# Side-chain replacements in an antibody against a DUF5675 domain-containing protein

The starting design is an antibody Fv whose loops sit against loops, short helical stretches and a strand of the target, a DUF5675 domain-containing protein. All structures and binding effects here are computed predictions, not laboratory measurements.

Target sequence: MKTVQIYRTWHDKSEPTSKQTLGFMTVQDEFGRPLFAGICMERGWVDNKKMVSCIPVGLYEIRLEKSPRFNRLLWEVYGVENRSECKFHAANYWFQLNGCIAPGQLLKDINKDGYYDVTNSRNTLNNFHAAMGNDTRAILHISNK

Starting design: VH: QVQLQESGPGLVKPSETLSLTCTVSGFSVSESDWHWVRQAPGKGLEWLGVIYIIGKTDYNTPFTSRLTISVDTSKNQFSLKLSSVTAADTAVYYCARSKDDALEHWGQGTLVTVSS VL: EIVLTQSPDFQSVTPKEKVTITCRASQSVEDNLHWYQQKPDQSPKLLIKHASESLSGIPSRFSGSGSGTDFTLTINSLEAEDAATYYCQQDYGQPWTFGQGTKLEIK

Modelled complex:
């Protein structure tokens, strides 16, 4: 089974509410060979609160599911306590995420709101899907670094 | 099926506030980003602004001091208020929906004329 | 502000011909460029998103290409119902902007 790693490396400290979490994302095959690397962006940590917070650190299963919201296949995170619909999808800005994970190529403050955004999120998402190949299930490990 | 319908006065006097409402059906107003776009007679499309799911707003530069976009979740509606209008604000006003993508759904548009 | 410039402003075309409309951005918008069709007295309709992404319910004669600053909408075999004004629009950077429009008429 392939393994997806998210290494959270930057945690926004804005008050009253953390806005974003930034990190790196990798995919390895079952032999540990690297298949993908990229930037990832999530919402800030707000006690796992629905629609506001990134999900907790830990180990999860992810599954390739048809998303009615996006009308396409997306990787969805399973086993998150009190959460549903946590997916990998494309997004330019941090505020377009409701607990989902946006892959990207570079960090840039595109809309000049003082927060980093990710570039090429759609292309990076497609590269992530290609790295997953024909698999429909995988392991996700989210850690702070 | 998502449907959007603009409503409000078709005639507004100069210097007053233009107020429009977009009624959303087939989808919850709290689960998308909502836009206003206008088109002066015989002219092109002009993006006015957006309210995102989280309540953040972004307005086109000429409108930052005059425009307010807001959401009423209890009525499944979102609205536009444009203050201090002039004849230059005469246009067809469209509400539109996006969900991390382009403007996928549009209302029919409503003509607002600014005249004494 | 990112300015989108379309070419041509107007074109009179014969059915069955291939039509090409261009959109040039004043700076890179990556693939965050979308195309809309607006028929007289109607709302705009999304044709192509993200430069080249096909949409269900849109005829296959419509296609888009490009990235960065140069984008093209192509209608491979024009039909009479395609008489409309076409707009490109970017959502890469604030404010979001439309091109000035390209009007196609059938001759």
């Amino acid at each position: 089974m392939k393994t997806v790693q998210i290494y959270r490396t930057w945690h926004d400290k804005s008050e009253p509410t953390s806005k974003q979490t930034l990190g790196f994302m990798t995919v390895q095959d079952e032999f540990g060979r690297p298949l993908f690397a990229g930037i990832c962006m999530e919402r800030g940590w707000v006690d796992n609160k629905k629609m506001v917070s990134c999900i907790p650190v830990g180990l999860y299963e992810i599954r390739l599911e048809k998303s009615p919201r996006f009308n396409r296949l997306l990787w969805e995170v399973y086993g998150v306590e009190n959460r549903s619909e946590c997916k990998f999808h494309a997004a330019n800005y941090w505020f377009q995420l409701n607990g989902c994970i946006a892959p990207g190529q570079l960090l840039k403050d595109i809309n000049k709101d003082g927060y980093y955004d990710v570039t090429n999120s759609r292309n990076t998402l497609n590269n992530f899907h290609a790295a997953m190949g024909n698999d429909t299930r995988a392991i996700l490990h989210i850690s702070n670094k | 099926q998502v449907q959007l319908q603009e409503s409000g006065p078709g005639l507004v006097k100069p210097s007053e506030t233009l107020s429009l409402t977009c009624t959303v059906s087939g989808f919850s107003v709290s689960e998308s980003d909502w836009h206003w776009v206008r088109q002066a007679p015989g002219k092109g499309l002009e993006w006015l602004g957006v309210i995102y799911i989280i309540g953040k707003t972004d307005y086109n530069t000429p409108f930052t001091s005059r425009l307010t976009i807001s959401v009423d979740t209890s009525k499944n509606q979102f609205s536009l208020k444009l203050s201090s209008v002039t004849a230059a604000d005469t246009a067809v006003y469209y509400c539109a929906r996006s969900k991390d993508d382009a403007l996928e759904h549009w209302g029919q548009g409503t003509l607002v004329t600014v005249s004494s | 502000e990112i300015v989108l410039t379309q070419s041509p402003d107007f074109q009179s075309v014969t059915p069955k011909e291939k039509v090409t409309i261009t959109c040039r951005a004043s700076q890179s918008v990556e693939d965050n460029l979308h195309w809309y069709q607006q028929k007289p007295d109607q709302s705009p309709k999304l044709l192509i998103k993200h430069a080249s992404e096909s949409l269900s319910g849109i005829p296959s004669r419509f296609s888009g290409s490009g990235s960065g600053t140069d984008f093209t909408l192509t209608i491979n075999s024009l039909e009479a119902e395609d008489a409309a004004t076409y707009y490109c629009q970017q959502d890469y950077g604030q404010p979001w902007t439309f091109g000035q429009g390209t009007k196609l008429e059938i001759k």

Numbering is sequential along each chain. Heavy-chain Tyr52, Ile54 and Lys56 gather around target Phe95, while heavy-chain Lys99, Asp100 and Asp101 face target Arg69, Phe70 and Arg122. Light-chain Asp31 and His50 also meet target Arg122, light-chain Glu30 lies against target Thr119 and Asn120, and light-chain Tyr92 touches target Tyr93 and Ile110.

## Step 1

Light-chain His50 rests against target Arg122 and hydrogen-bonds to it. What does phenylalanine in place of His50 do?

Result: The variant is expected to bind about equally well, and the start remains the running best. Its pose is uncertain, but the tie suggests that another flat ring can stand in without the hydrogen bond.

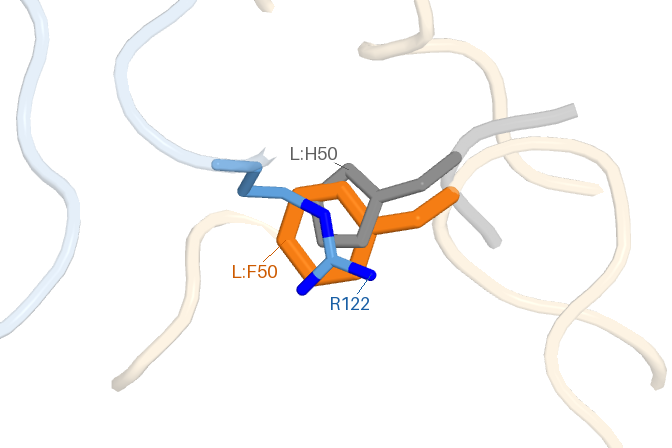
Phenylalanine (new, orange) in place of light-chain His50 (old, gray), beside target Arg122 (blue). In every panel, a dashed line is a polar contact in that particular model; the text follows the consensus of the predictions, so the two can differ.

## Step 2

Heavy-chain Ile54 touches target Trp94 and Phe95, and light-chain His50 meets target Arg122. How does the design fare with tryptophan in place of Ile54 and tyrosine in place of His50?

Result: It is expected to be a weaker binder, and no reliable pose emerges. Both replacements add bulk, so crowding is plausible, though neither can be blamed alone.

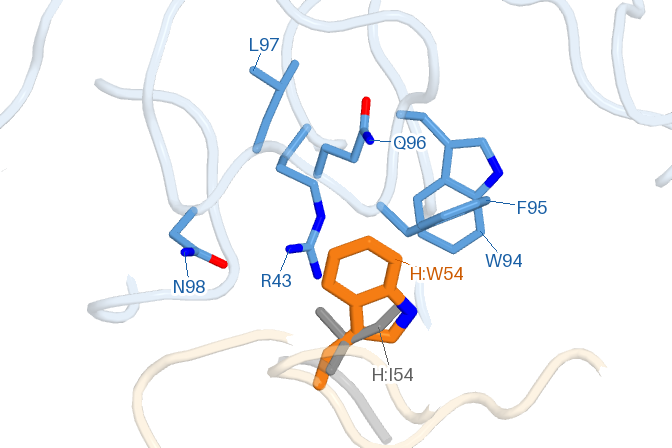
Tryptophan in place of heavy-chain Ile54, laid onto the earlier pose near target Trp94, Phe95 and Asn98.

## Step 3

Light-chain Asp31 forms a salt bridge with target Arg122, while light-chain Asn32 grazes target Asn92 and Arg122. What follows from methionine in place of Asp31 and serine in place of Asn32?

Result: A weaker binder is expected. The new contacts are unclear. Uncharged methionine cannot keep the salt bridge, but the serine may also contribute.

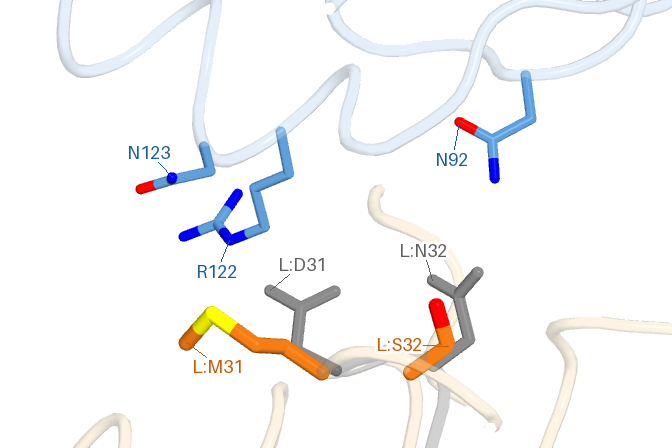
Methionine and serine in place of light-chain Asp31 and Asn32, near target Asn92, Arg122 and Asn123.

## Step 4

Heavy-chain Tyr52 lies against target Phe95. What happens with methionine in place of Tyr52?

Result: This variant is expected to be a weaker binder and cannot be placed with confidence. Methionine is hydrophobic, but its flexible chain probably matches the target's ring less well than another ring does.

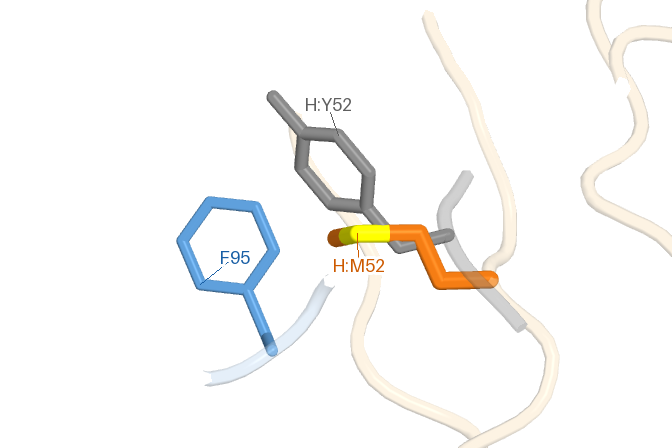
Methionine in place of heavy-chain Tyr52, beside target Phe95.

## Step 5

What about arginine in place of heavy-chain Tyr52, at the same contact with target Phe95?

Result: The prediction is again for a weaker binder, with an unsettled pose. A flexible, charged side chain is presumably a poor partner for this nonpolar surface.

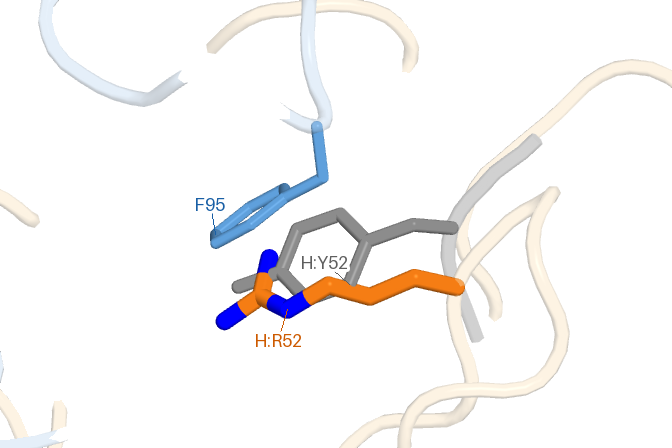
Arginine in place of heavy-chain Tyr52, beside target Phe95.

## Step 6

Light-chain Glu30 touches target Thr119 and Asn120 and hydrogen-bonds to the latter's backbone. What is the effect of threonine in place of Glu30?

Result: The design is expected to be a weaker binder, so the start is still the running best. Threonine may be too short to reach that backbone, though no dependable pose confirms this.

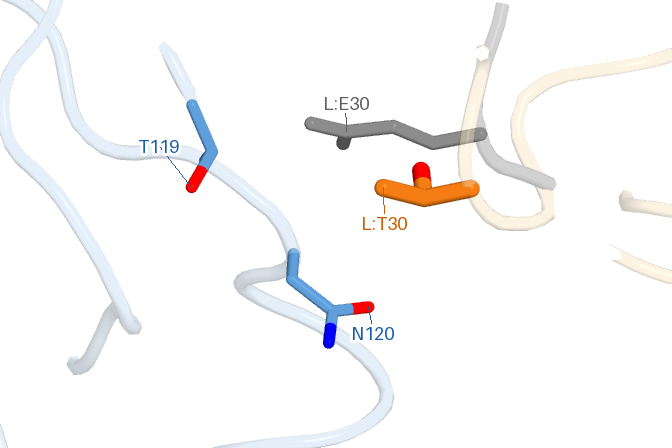
Threonine in place of light-chain Glu30, near target Thr119 and Asn120.

## Step 7

Heavy-chain Lys56 leans on target Phe95. What does phenylalanine in place of Lys56 do?

Result: The variant is expected to be a much stronger binder and becomes the running best. The new ring contacts both Trp94 and Phe95 of the target, and heavy-chain Ile54 now reaches target Asn98. An aromatic ring likely covers this aromatic patch better than lysine, whose charged tip prefers water.

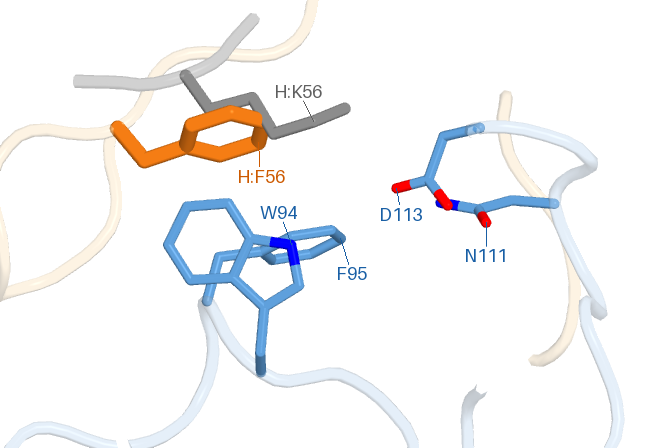
Phenylalanine in place of heavy-chain Lys56, near target Trp94 and Phe95.

## Step 8

In the running best, heavy-chain Asp100 touches target Phe70 and forms a salt bridge with target Arg122, while heavy-chain Asp58 has no lasting target contact. What comes of asparagine in place of Asp58 and glutamate in place of Asp100?

Result: A much stronger binder is expected, and both replacements carry forward. Heavy-chain Glu100 stays against target Phe70, gives up the salt bridge and gains a backbone hydrogen bond with target Gln96. Light-chain Asp91 and Gln94 add backbone hydrogen bonds with target Tyr93 and Asn111, respectively. The longer acid may let the loops settle differently, but this step cannot separate it from heavy-chain Asn58, which makes no steady contact.

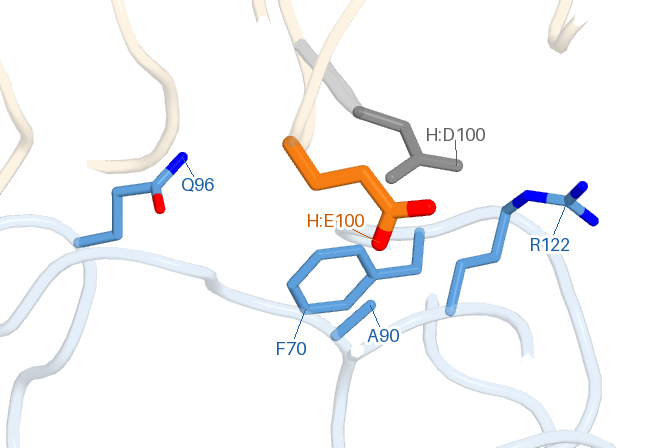
Glutamate in place of heavy-chain Asp100, near target Phe70, Gln96 and Arg122.

## Step 9

Heavy-chain Glu100 now meets target Phe70 and Gln96. With heavy-chain Asn58 retained, what does aspartate in place of Glu100 do?

Result: This design is expected to be a much weaker binder. The aspartate holds no steady contact, heavy-chain Lys99 leaves target Phe70, and light-chain Asp91 and Gln94 lose contacts with target Tyr93. Since the charge is unchanged, glutamate's extra length appears to matter in this version of the loop.

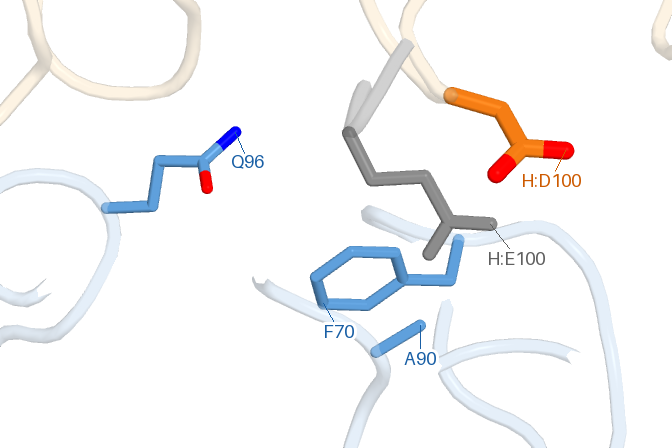
Aspartate in place of heavy-chain Glu100, near target Phe70, Ala90 and Gln96.

## Step 10

Heavy-chain Ile54 sits among target Met51, Phe95 and Asn98. How does tyrosine in place of Ile54 compare?

Result: It is expected to give a much weaker binder. With no trustworthy pose, one can only infer that the large ring fits this space poorly.

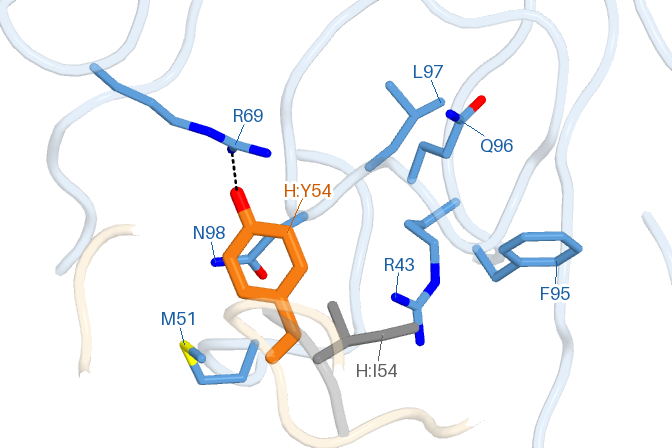
Tyrosine in place of heavy-chain Ile54, near target Met51, Phe95 and Asn98.

## Step 11

Light-chain Gln94 touches target Tyr93 and Asn111, with a backbone hydrogen bond to the latter. What happens with serine in place of Gln94, together with aspartate in place of heavy-chain Ile54 beside target Phe95?

Result: A much weaker binder is expected, and its placement is uncertain. Burying a charge against nonpolar residues could be costly, as could shortening the glutamine. The effects cannot be separated.

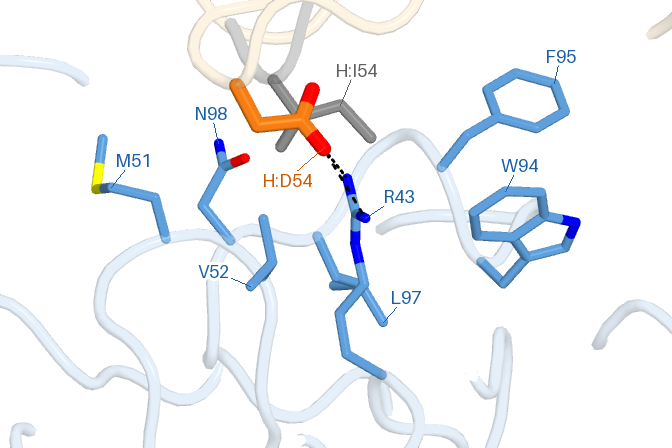
Aspartate in place of heavy-chain Ile54, near target Met51, Trp94, Phe95 and Asn98.

## Step 12

Heavy-chain Tyr52 touches target Phe95 and Gln96, heavy-chain Phe56 covers target Trp94 and Phe95, and heavy-chain Glu100 meets target Phe70 and Gln96. What follows from phenylalanine in place of Tyr52, isoleucine in place of Phe56 and aspartate in place of Glu100?

Result: The combination is expected to be a much weaker binder, with no well-defined pose. The aspartate alone was very costly in step 9, so little can be concluded about the other replacements.

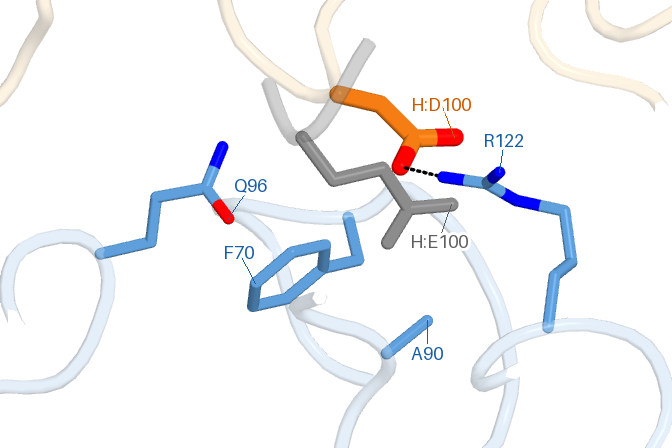
Aspartate in place of heavy-chain Glu100, near target Phe70, Gln96 and Arg122.

## Step 13

Heavy-chain Glu31 only brushes target Arg69, heavy-chain Glu100 meets target Phe70 and Gln96, and heavy-chain Asp101 now has no steady partner on the target. How does the design fare with aspartate in place of Glu31, aspartate in place of Glu100 and phenylalanine in place of Asp101?

Result: It is expected to be a stronger binder, and all three replacements enter the running best. Heavy-chain Phe101 settles against target Ala91 and Gln96, heavy-chain Asp100 touches target Phe70, and heavy-chain Asp31 makes no lasting contact.

Heavy-chain Lys99 trades its contact with target Phe70 for a backbone hydrogen bond with target Arg69. Light-chain Asn32 gains a hydrogen bond to target Asn92, while the light-chain backbone bonds from step 8 disappear. The new ring's packing plausibly offsets the shorter acid, although no variant isolates it.

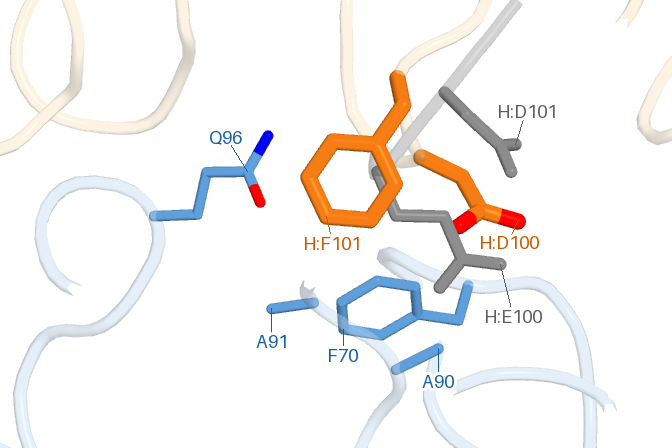
Aspartate and phenylalanine in place of heavy-chain Glu100 and Asp101, near target Phe70, Ala91 and Gln96.

## Step 14

Light-chain His50 still rests against target Arg122. What does aspartate in place of His50 do?

Result: The variant is expected to be a much weaker binder. Target Arg122 gains salt bridges with light-chain Asp50 and Asp91, a hydrogen bond with light-chain Asn32 and contact with heavy-chain Phe101, but loses its bridge to light-chain Asp31. The hydrogen bonds gained in step 13 also vanish. The added acid may draw the arginine into an arrangement that suits the wider interface less well.

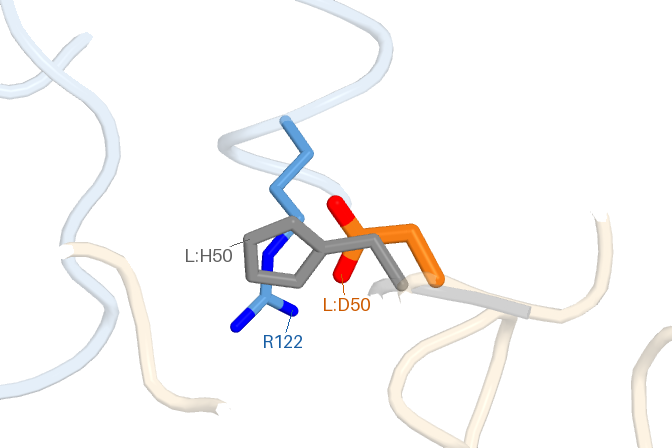
Aspartate in place of light-chain His50, beside target Arg122.

## Step 15

What about glutamine in place of light-chain His50, against the same target arginine?

Result: A weaker binder is expected. Glutamine still touches target Arg122, and heavy-chain Arg97 and Lys99 gain hydrogen bonds to the backbone of target Arg69 and Phe70. However, heavy-chain Phe101 loses target Gln96, and light-chain Asn32 loses its bond to target Asn92. A flat ring at light-chain position 50 may hold the surroundings in place better.

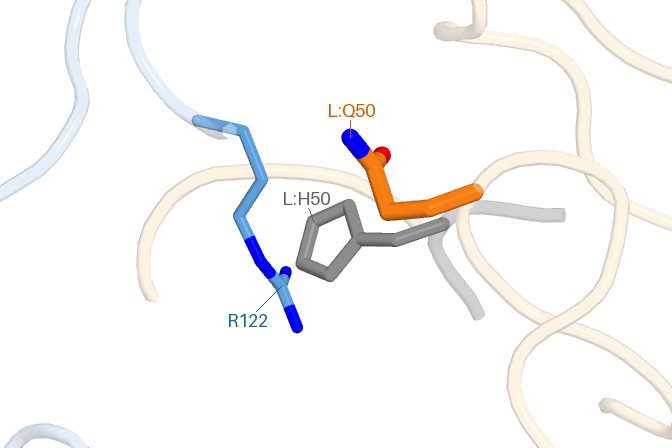
Glutamine in place of light-chain His50, beside target Arg122.

## Step 16

Heavy-chain Ile54 and Phe56 both lie against target Trp94 and Phe95. What comes of serine in place of Ile54 and asparagine in place of Phe56?

Result: This design is expected to be a weaker binder, leaving the running best unchanged. The serine hydrogen-bonds to the backbone of target Phe95 and the asparagine touches that residue, but neither keeps contact with target Trp94. The polar bond probably does not repay the lost hydrophobic cover.

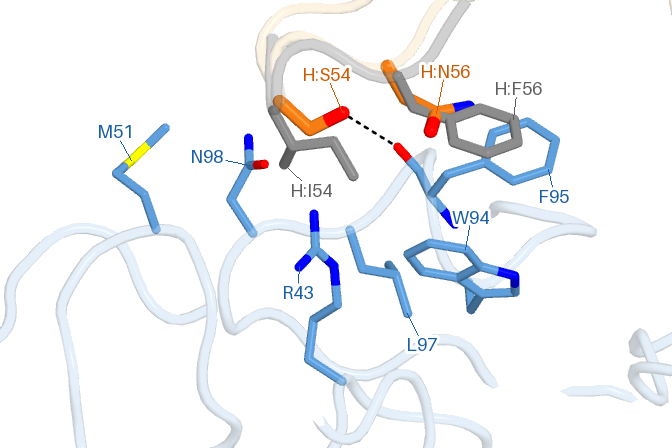
Serine and asparagine in place of heavy-chain Ile54 and Phe56, near target Trp94 and Phe95.

## The overall best and what the target wants

The design from step 13 is the overall best and is expected to be a much stronger binder than the start. It differs by heavy-chain Asp31, Phe56, Asn58 and Phe101.

Final design: VH: QVQLQESGPGLVKPSETLSLTCTVSGFSVSDSDWHWVRQAPGKGLEWLGVIYIIGFTNYNTPFTSRLTISVDTSKNQFSLKLSSVTAADTAVYYCARSKDFALEHWGQGTLVTVSS VL: EIVLTQSPDFQSVTPKEKVTITCRASQSVEDNLHWYQQKPDQSPKLLIKHASESLSGIPSRFSGSGSGTDFTLTINSLEAEDAATYYCQQDYGQPWTFGQGTKLEIK

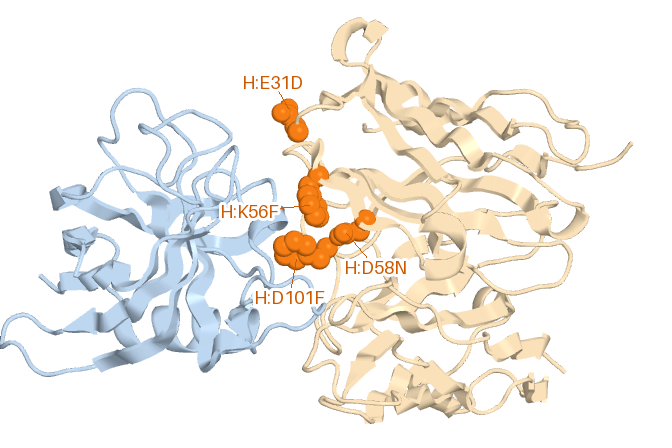
The final complex, with the target pale blue, the binder pale orange and side chains that differ from the start as orange spheres.

The predictions favor hydrophobic cover over target Trp94 and Phe95: aromatic rings at heavy-chain positions 52 and 56, with compact isoleucine at 54. Heavy-chain Phe56 is the clearest individual gain. Near target Phe70, Ala91 and Gln96, they favor heavy-chain Asp100 with Phe101, a pairing seen only alongside heavy-chain Asp31. When heavy-chain position 101 is aspartate, they prefer the longer glutamate at 100.

On the light chain, they favor keeping Glu30 within reach of the backbone of target Asn120, Asp31 paired with target Arg122, and a ring such as His50 against that arginine. Light-chain Asn32 and Tyr92 add hydrogen bonds with target Asn92 and Tyr93.

The predictions argue against flexible chains at heavy-chain position 52, large rings at 54 and, less certainly, small polar residues over the aromatic patch. They also disfavor aspartate at light-chain position 50, where a new salt bridge comes with losses elsewhere in the interface.